# Editing an antibody against beta-L-arabinobiosidase

A lysine stands out from a strand of the target, beta-L-arabinobiosidase (HypBA2) of Bifidobacterium longum subsp. longum, offering a charged tip for polar partners and a hydrocarbon stem for aromatic rings.

Target: TNVDSASKSTTNVAKDADVTGTTYAEKDTNYPAKNAVDGKTVMESFWGTKGSENKTDTLNIKFKDGKQKIDDIRLYFYQSSSSQTISGYAEPANYKLEYQKDDGTWAPIADQVRTPNYAGANYNRIQFTPVETTTIRVTFTPQAGMAVGVKEIEAYNT

Starting antibody Fv: VH: QVQLVQSGAEVKKPGASVKVSCKAFGYTFTGHYLHWVRQAPGQGLEWVGWINPNSGYTNYAQKFQGRVTMTRDTSISTAYMELSRLRSDDTAVYYCARVRWGYDAFDIWGQGTMVTVSS VL: DIQMTQSPSSVSASVGDRVTIACRASQSISSYLNWYQQRPGKAPQLLIYAASSLQSGVPSRFSGSGSGTDFTLTINSLQPEDFATYYCQQSYYTPWTFGGGTKLEIK

The predicted pose of the binder on its target:
């Protein structure tokens, strides 16, 4: 019998995802949600929530190639510094990860191992028992007086 | 064995303060939020707030803002909740409870600390 | 704040019965709904998390369902050790809030 020798994909399935349904899409912002899925982690390319009056804001990621098996999410936050012209951003106080079930309802991604355990200022890796889904969403609670900037979210099957 | 062990029962007068301790065993103390929940005799459960033991950052229910202080000592894996200006309606069992990432539920509870406030 | 309305407030049932407890949130909490059992004189214990997921070590006669605002805990084939008060709790928005509880009494 043939043994399936296919390796796990190294493809970021969140790249160029449909971000429709993201809760903050202020018309005049320079930092639209699509910046979080454009494959770039540079400072100028982030989704920003500055100016939002929402208690939390949710980034919605519908995979362009439909249903995917994922077990690894990577989040890259933007934070302001004294040497930058873009002010008021820090990593969130908390983030919640959910996936959409086949019946259209949402469930938390369970059994998460986060590195680091709390939102890191820059890079965050979240590993979990694999889920199969078309769509993930991440809900951010900002630190008091700050906004959340997401440079990139990536999703993998590792 | 993963567990949370709390300090013993307290009897206080109105206007005093109480400080309850919660010591963690069997897991990385700084890797999980710790929450405090109270229960008045014969009543339901009421959330008081949480502390991030790594950073010390806290979030309190509005009802307790200004009267509660949550702290921790990471060198002995112990969290504290201090409630000041006690009133008779603060009489309750106070629980600490651990939350795990992802599903945000209280998966480990301390045994509870009875605080009685009476004149 | 999210109001959690739990019903019934008490129920009397026999060993072997099926018991259903309802919990309604004042606005959507997605699936961030947890169920706890509290036996007399003891701390609460987690039964169900994420609306329907069974905590490790909890007997399979317990099940949960629902999403959004309406949730149900079901106990199939009630056992003597199931005498307790049951609480639902939402963890979607701070402050985290609990239902008023359902006291389960065996006849």
């Amino acid at each position: 019998t043939n043994v399936d020798s296919a390796s796990k994909s190294t493809t970021n399935v969140a790249k160029d995802a449909d971000v429709t349904g993201t809760t903050y899409a202020e018309k005049d912002t320079n930092y639209p949600a699509k910046n979080a899925v454009d494959g770039k982690t540079v400072m100028e390319s982030f989704w920003g929530t500055k100016g939002s009056e929402n208690k939390t804001d949710t980034l919605n990621i519908k995979f362009k190639d439909g249903k995917q098996k994922i077990d690894d999410i990577r989040l890259y936050f933007y934070q302001s510094s004294s040497s930058q012209t873009i002010s008021g951003y820090a990593e969130p106080a908390n983030y919640k990860l959910e996936y959409q079930k086949d019946d259209g309802t949402w469930a938390p991604i369970a059994d998460q191992v986060r590195t680091p355990n709390y939102a890191g200022a820059n890079y965050n890796r979240i590993q979990f028992t694999p889920v199969e889904t078309t769509t993930i969403r991440v809900t951010f609670t900002p630190q008091a007086g700050m906004a959340v900037g997401v440079k990139e979210i990536e999703a993998y099957n590792t | 064995q993963v567990q949370l062990v709390q300090s013993g029962a307290e009897v206080k007068k109105p206007g005093a303060s109480v400080k309850v301790s919660c010591k963690a065993f069997g897991y990385t103390f700084t890797g999980h939020y710790l929450h405090w929940v109270r229960q008045a005799p014969g009543q339901g459960l009421e959330w008081v707030g949480w502390i991030n033991p790594n950073s010390g950052y806290t979030n309190y229910a509005q009802k307790f803002q200004g009267r509660v202080t949550m702290t921790r000592d990471t060198s002995i894996s112990t969290a504290y909740m201090e409630l000041s200006r006690l009133r008779s309606d603060d009489t309750a069992v106070y629980y600490c409870a651990r939350v795990r990432w992802g599903y945000d539920a209280f998966d480990i509870w301390g045994q509870g600390t009875m605080v009685t406030v009476s004149s | 704040d999210i109001q959690m309305t739990q019903s019934p407030s008490s129920v009397s049932a026999s060993v072997g019965d099926r018991v259903t407890i309802a919990c309604r949130a004042s606005q959507s909490i997605s699936s961030y709904l947890n169920w706890y059992q509290q036996r007399p004189g003891k701390a609460p214990q987690l039964l169900i998390y994420a609306a329907s997921s069974l905590q490790s070590g909890v007997p399979s006669r317990f099940s949960g369902s629902g999403s959004g605002t309406d949730f149900t805990l079901t106990i199939n084939s009630l056992q003597p050790e199931d005498f307790a008060t049951y609480y639902c709790q939402q963890s979607y928005y701070t402050p985290w809030t609990f239902g008023g509880g359902t006291k389960l009494e065996i006849k």

Numbering is sequential along each chain. Binder residues are marked VH or VL, and all others belong to the target. Initially that lysine, Lys96, forms a salt bridge with VH Asp104, hydrogen-bonds to the VL Ser91 backbone and lies against VL Tyr32. Elsewhere, VH Trp101 rests on Arg114 and Asn117.

All structures and outcomes here are computed predictions, untested by experiment. Each design is compared with the baseline, the best design so far.

## Design 1: VH Tyr57Asp, VL Thr94Tyr

Problem: Would you expect these edits to destabilise the complex?

Solution: Probably yes, though the prediction is uncertain, and the baseline stays. VH Asp57 loses a faint contact with Ala93. VL Tyr94 gives up a backbone hydrogen bond to Lys55 and only grazes Asn94 and Thr141, apparently a poor trade.

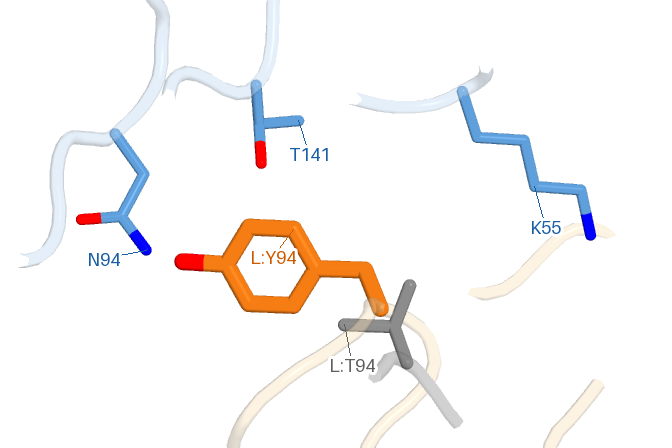
VL Thr94Tyr with Lys55, Asn94 and Thr141, showing the old side chain gray, the new orange and target residues blue. In every panel, a dashed line is a polar contact in that particular model; the text goes by what most predictions agree on, which may be fewer bonds.

## Design 2: VH Tyr57Asp, VL Ser53Arg

Problem: Is this variant expected to bind worse?

Solution: Yes, it is predicted to be far worse and is dropped. Previously VH Tyr57 only brushes Ala93 and VL Ser53 has no lasting partner. The edited antibody cannot be placed reliably, so contacts cannot explain the loss.

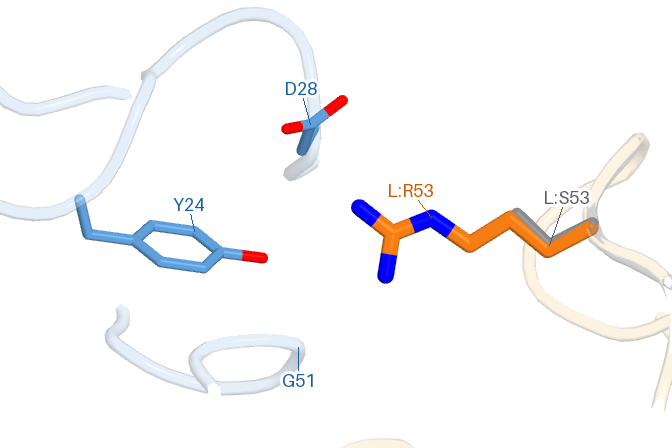
VL Ser53Arg with Tyr24, Asp28 and Gly51, the earlier binder overlaid on the new pose.

## Design 3: VL Tyr92Trp

Problem: How does this variant stack up against the baseline?

Solution: It is ahead on predicted binding and becomes the baseline. The tyrosine merely skims the surface, whereas tryptophan lies against Lys96, Glu98 and Thr139. Its larger ring plausibly spans these strand residues better. Neighbouring VL Tyr93 also settles onto Lys55.

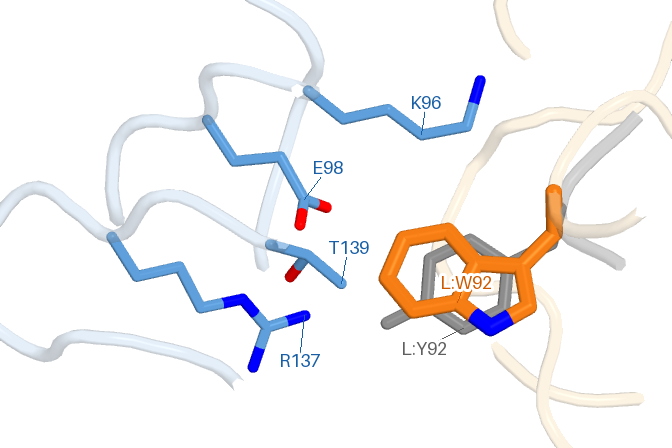
VL Tyr92Trp with Lys96, Glu98, Arg137 and Thr139.

## Design 4: VH His32Tyr, VH Tyr57Asp, VL Trp92Tyr

Problem: Should this be considered a gain-of-binding variant?

Solution: No, predicted binding falls sharply, and the baseline stays. The edits replace the well-seated VL Trp92 and two residues that graze Asn117 and Gln143. Losing the tryptophan may contribute, but without a dependable pose the cause is unclear.

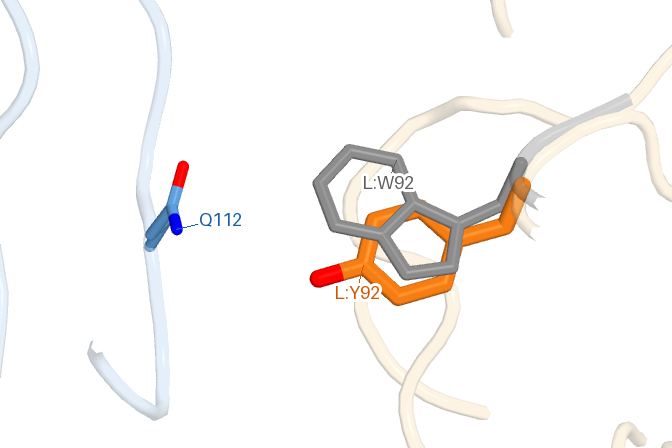
VL Trp92Tyr with Gln112, the earlier binder overlaid on the new pose.

## Design 5: VH Tyr57Asp, VL Trp92Tyr, VL Thr94Glu

Problem: How would these edits change engagement with the target?

Solution: They weaken modelled engagement and are discarded. VL Tyr92 keeps Lys96 but no longer covers Glu98 and Thr139, and VL Tyr93 loses its seat on Lys55. VL Glu94 scarcely reaches Lys55 and VH Asp57 finds no partner, so little seems to offset the lost packing.

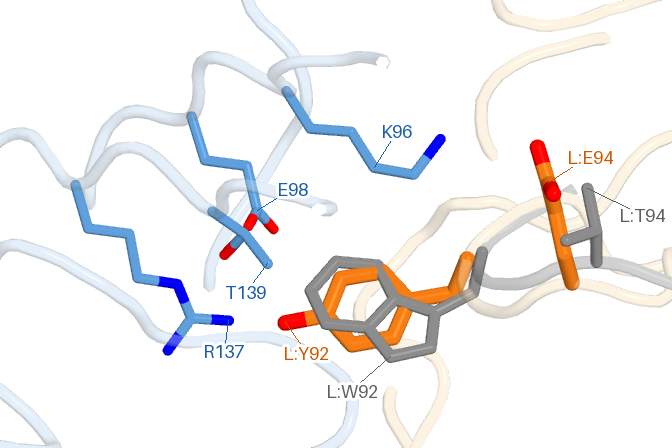
VL Trp92Tyr and VL Thr94Glu with Lys96, Glu98, Arg137 and Thr139.

## Design 6: VH Tyr57Asp, VL Gln27Glu, VL Ser53Arg, VL Thr94Tyr, VL Trp96Tyr

Problem: Does binding survive these edits intact?

Solution: Yes, it is predicted to improve, and all five carry forward. None of the replaced VL residues holds a steady contact. Now VL Arg53 forms a salt bridge with Asp111, VL Tyr94 leans on Thr141, and both new tyrosines hydrogen-bond to Asn94, whose amide suits hydroxyl partners. VL Glu27 brushes Lys55, while VH Asp57 sits idle.

These gains apparently outweigh losing VL Ser31's bond to the Trp106 backbone and VL Trp92's packing against Glu98. Three of the edits appear in earlier losing designs, so context seems to matter, and none earns sole credit.

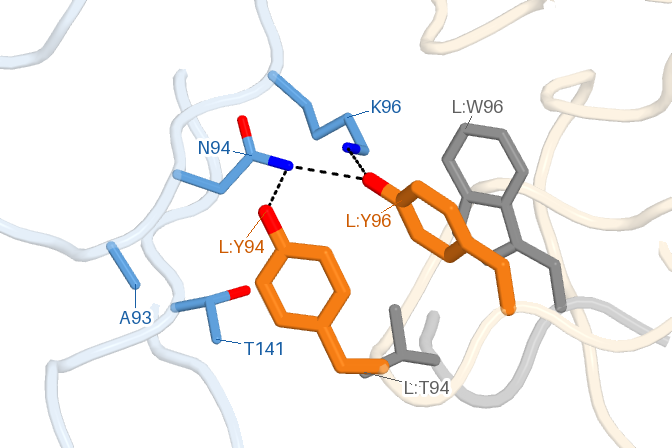
VL Thr94Tyr and VL Trp96Tyr with Ala93, Asn94, Lys96 and Thr141.

## Design 7: VH Gly102Ser

Problem: Would you expect this edit to destabilise the complex?

Solution: No, predicted stability stays about the same, and the baseline stands. Serine hydrogen-bonds to Gln112 and Arg114, which glycine only grazes, and VH Trp101 gains contacts with Tyr95 and Asn117. However, VH Tyr103 leaves Pro108 and VL Tyr32 loses its bond to the Leu97 backbone, perhaps cancelling the benefit.

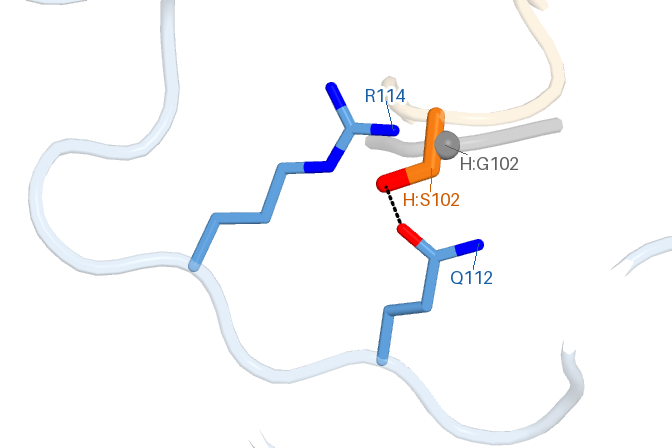
VH Gly102Ser with Gln112 and Arg114.

## Design 8: VH Arg100Pro, VL Tyr96Trp

Problem: Is this variant going to bind worse?

Solution: Probably, according to the prediction, so it is set aside. VL Trp96 lacks tyrosine's hydroxyl and loses the bond to Asn94. Proline removes a marginal contact with Asp111 and may reshape its loop. VH Gly31 and VH Asn54 also release Asn117 and Tyr118, respectively.

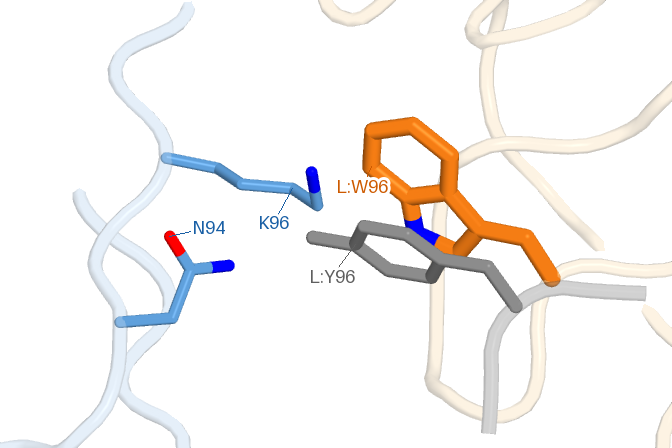
VL Tyr96Trp with Asn94 and Lys96.

## Design 9: VH Asn52His, VH Trp101His

Problem: How does this pair compare with the baseline?

Solution: Predicted binding is roughly level, and neither edit is kept. The smaller VH His101 touches and hydrogen-bonds to Asn117 but surrenders tryptophan's packing against Arg114 and Tyr118. VH His52 turns a faint Tyr118 contact into packing, possibly compensating.

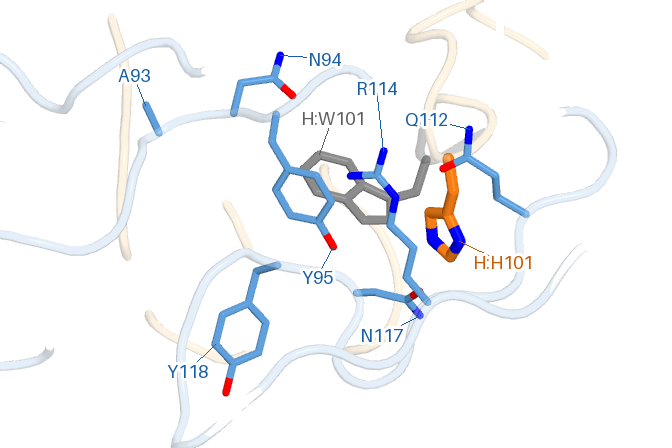
VH Trp101His with Arg114, Asn117 and Tyr118.

## Design 10: VH Trp101Asn, VL Tyr49Lys, VL Arg53His

Problem: Should this count as a gain-of-binding variant?

Solution: No, the computed effect is about neutral, and the baseline remains. VH Asn101 abandons Arg114, Asn117 and Tyr118, VL His53 loses the Asp111 salt bridge, and framework VL Lys49 has no stable partner. The contacts do not explain why this costs so little.

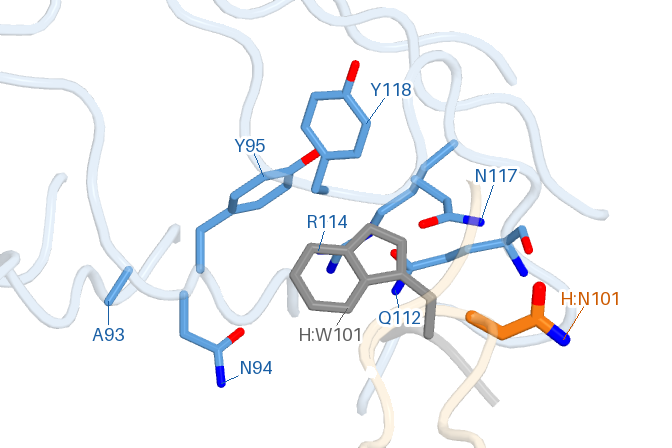
VH Trp101Asn with Gln112, Arg114, Asn117 and Tyr118.

## Design 11: VH Asp57Asn, VH Trp101Tyr, VL Tyr93Thr

Problem: How would these edits alter engagement?

Solution: They strengthen predicted engagement, giving a new baseline. Neutral VH Asn57 hydrogen-bonds to Gln143, perhaps because its amide can donate a bond where aspartate cannot. VH Tyr101 keeps Asn117 and Tyr118 while releasing Arg114. VL Thr93 retains only light touches on Lys55 and Thr56 where tyrosine packed. The individual effects cannot be separated.

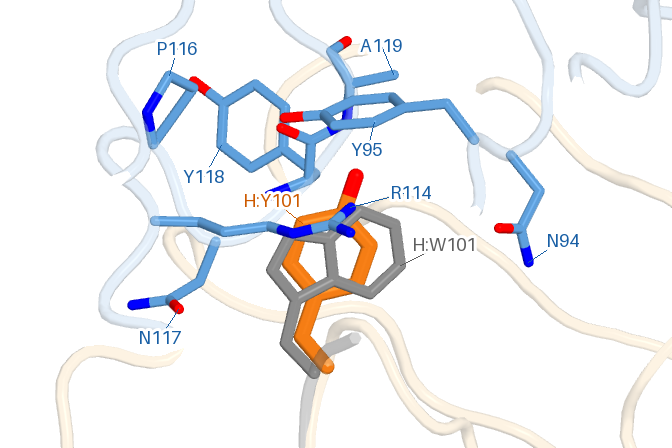
VH Trp101Tyr with Arg114, Asn117 and Tyr118.

## Design 12: VH Tyr101Trp, VL Thr93Tyr, VL Tyr96Trp

Problem: Does binding come through these edits intact?

Solution: No, it is predicted to weaken, and the baseline holds. VH Trp101 trades Tyr118 for Arg114, VL Tyr93 regains Lys55 and Thr56, and VH Asp104 pairs with Lys96. Yet VL positions 94 and 96 both lose their bonds to Asn94, a plausible cause that echoes design 8. VH Tyr103 also releases the Ile109 backbone.

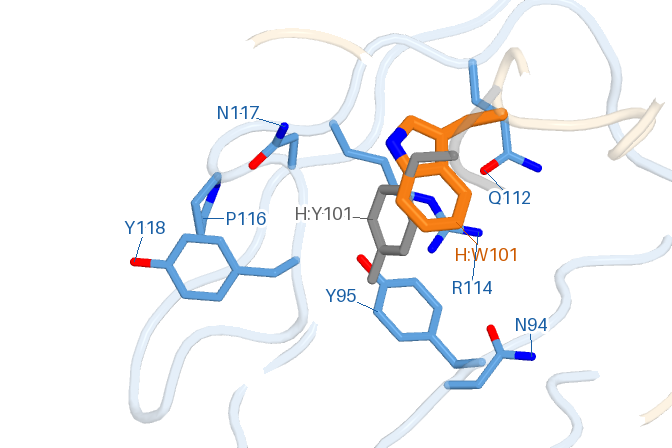
VH Tyr101Trp with Arg114, Asn117 and Tyr118.

## Design 13: VH His32Tyr

Problem: Would you expect this edit to make the complex less stable?

Solution: No, modelled stability hardly changes, and histidine stays. The longer tyrosine turns a glancing contact with Asn117 into packing and a hydrogen bond, and VH Asp104 pairs with Lys96. These polar contacts may merely replace bonds to water.

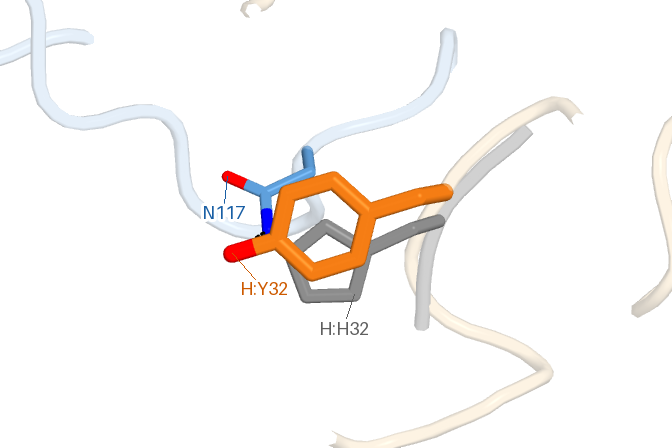
VH His32Tyr with Asn117.

## Design 14: VH His32Tyr, VH Arg100Trp, VH Gly102Ala

Problem: Will this variant bind worse?

Solution: No, it is predicted to bind about equally, and is not adopted. VH Ala102 adds a methyl group and settles against Gln112, but VH Tyr32 only skims Asn117 and Tyr118. VH Trp100, like the arginine it replaces, has no steady partner, so most added bulk seems unused.

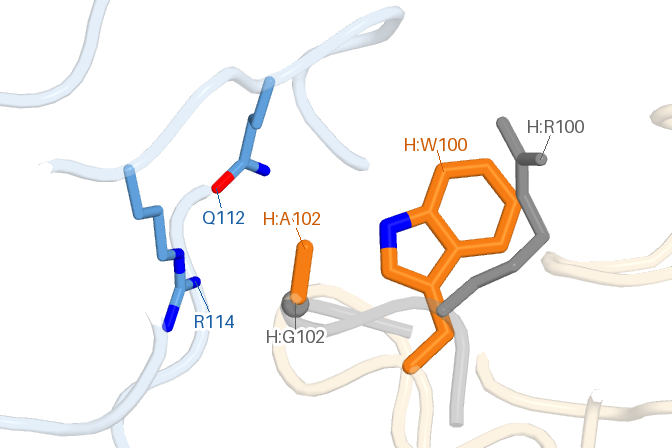
VH Gly102Ala and VH Arg100Trp with Gln112 and Arg114.

## Design 15: VH Asn52His, VH Tyr101His

Problem: How does this variant measure up to the baseline?

Solution: It is slightly behind on predicted binding and is not kept. Both histidines hydrogen-bond to Asn117, and VH His52 takes over Tyr118 packing from VH position 101. Lys96 gains polar partners but loses VL Trp92, while the VH Asn57–Gln143 bond and VL Arg53–Asp111 salt bridge disappear, perhaps tipping the balance.

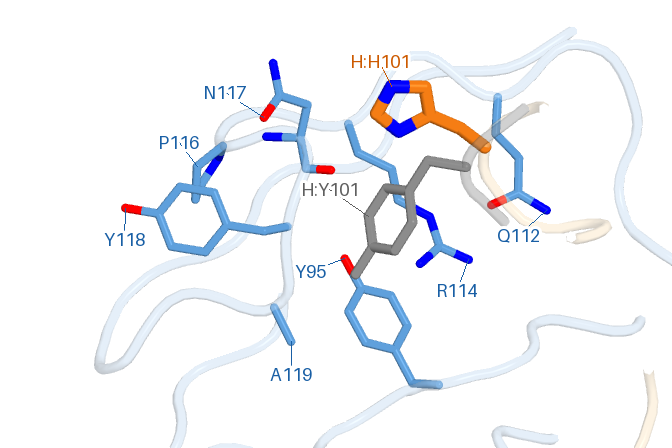
VH Tyr101His with Arg114, Asn117 and Tyr118.

## What this target wants

Design 11 is the overall best, predicted to bind far better than the start.

Final sequence: VH: QVQLVQSGAEVKKPGASVKVSCKAFGYTFTGHYLHWVRQAPGQGLEWVGWINPNSGNTNYAQKFQGRVTMTRDTSISTAYMELSRLRSDDTAVYYCARVRYGYDAFDIWGQGTMVTVSS VL: DIQMTQSPSSVSASVGDRVTIACRASESISSYLNWYQQRPGKAPQLLIYAASRLQSGVPSRFSGSGSGTDFTLTINSLQPEDFATYYCQQSWTYPYTFGGGTKLEIK

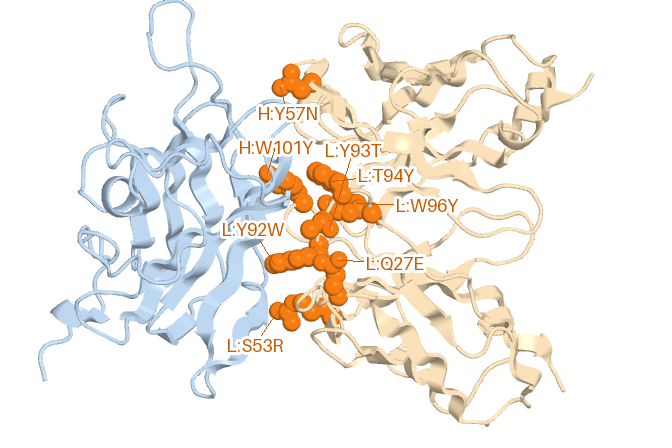
The final complex, with the target pale blue, the binder pale orange and side chains that differ from the start as orange spheres.

The predictions favor aromatic cover over Lys96 and Glu98, supplied by VL Tyr32 and VL Trp92, the latter being the only gain traced to a single edit. They also favor tyrosines at VL 94 and 96 that hydrogen-bond to Asn94. With less certainty, they favor VH Tyr101 against Asn117 and Tyr118, and a neutral amide at VH 57 facing Gln143. The unedited VH Tyr33 and VH Asn54 hold Tyr118, and VH Tyr103 rests on Pro108. VL Arg53 pairs with Asp111, although design 10 stays level without either that bridge or a ring at VH 101.

The predictions argue against shrinking VL Trp92 to tyrosine or restoring tryptophan at VL 96, though both reversals come with other edits. Extra contacts from VH 32 or VH 102 bring no clear predicted gain.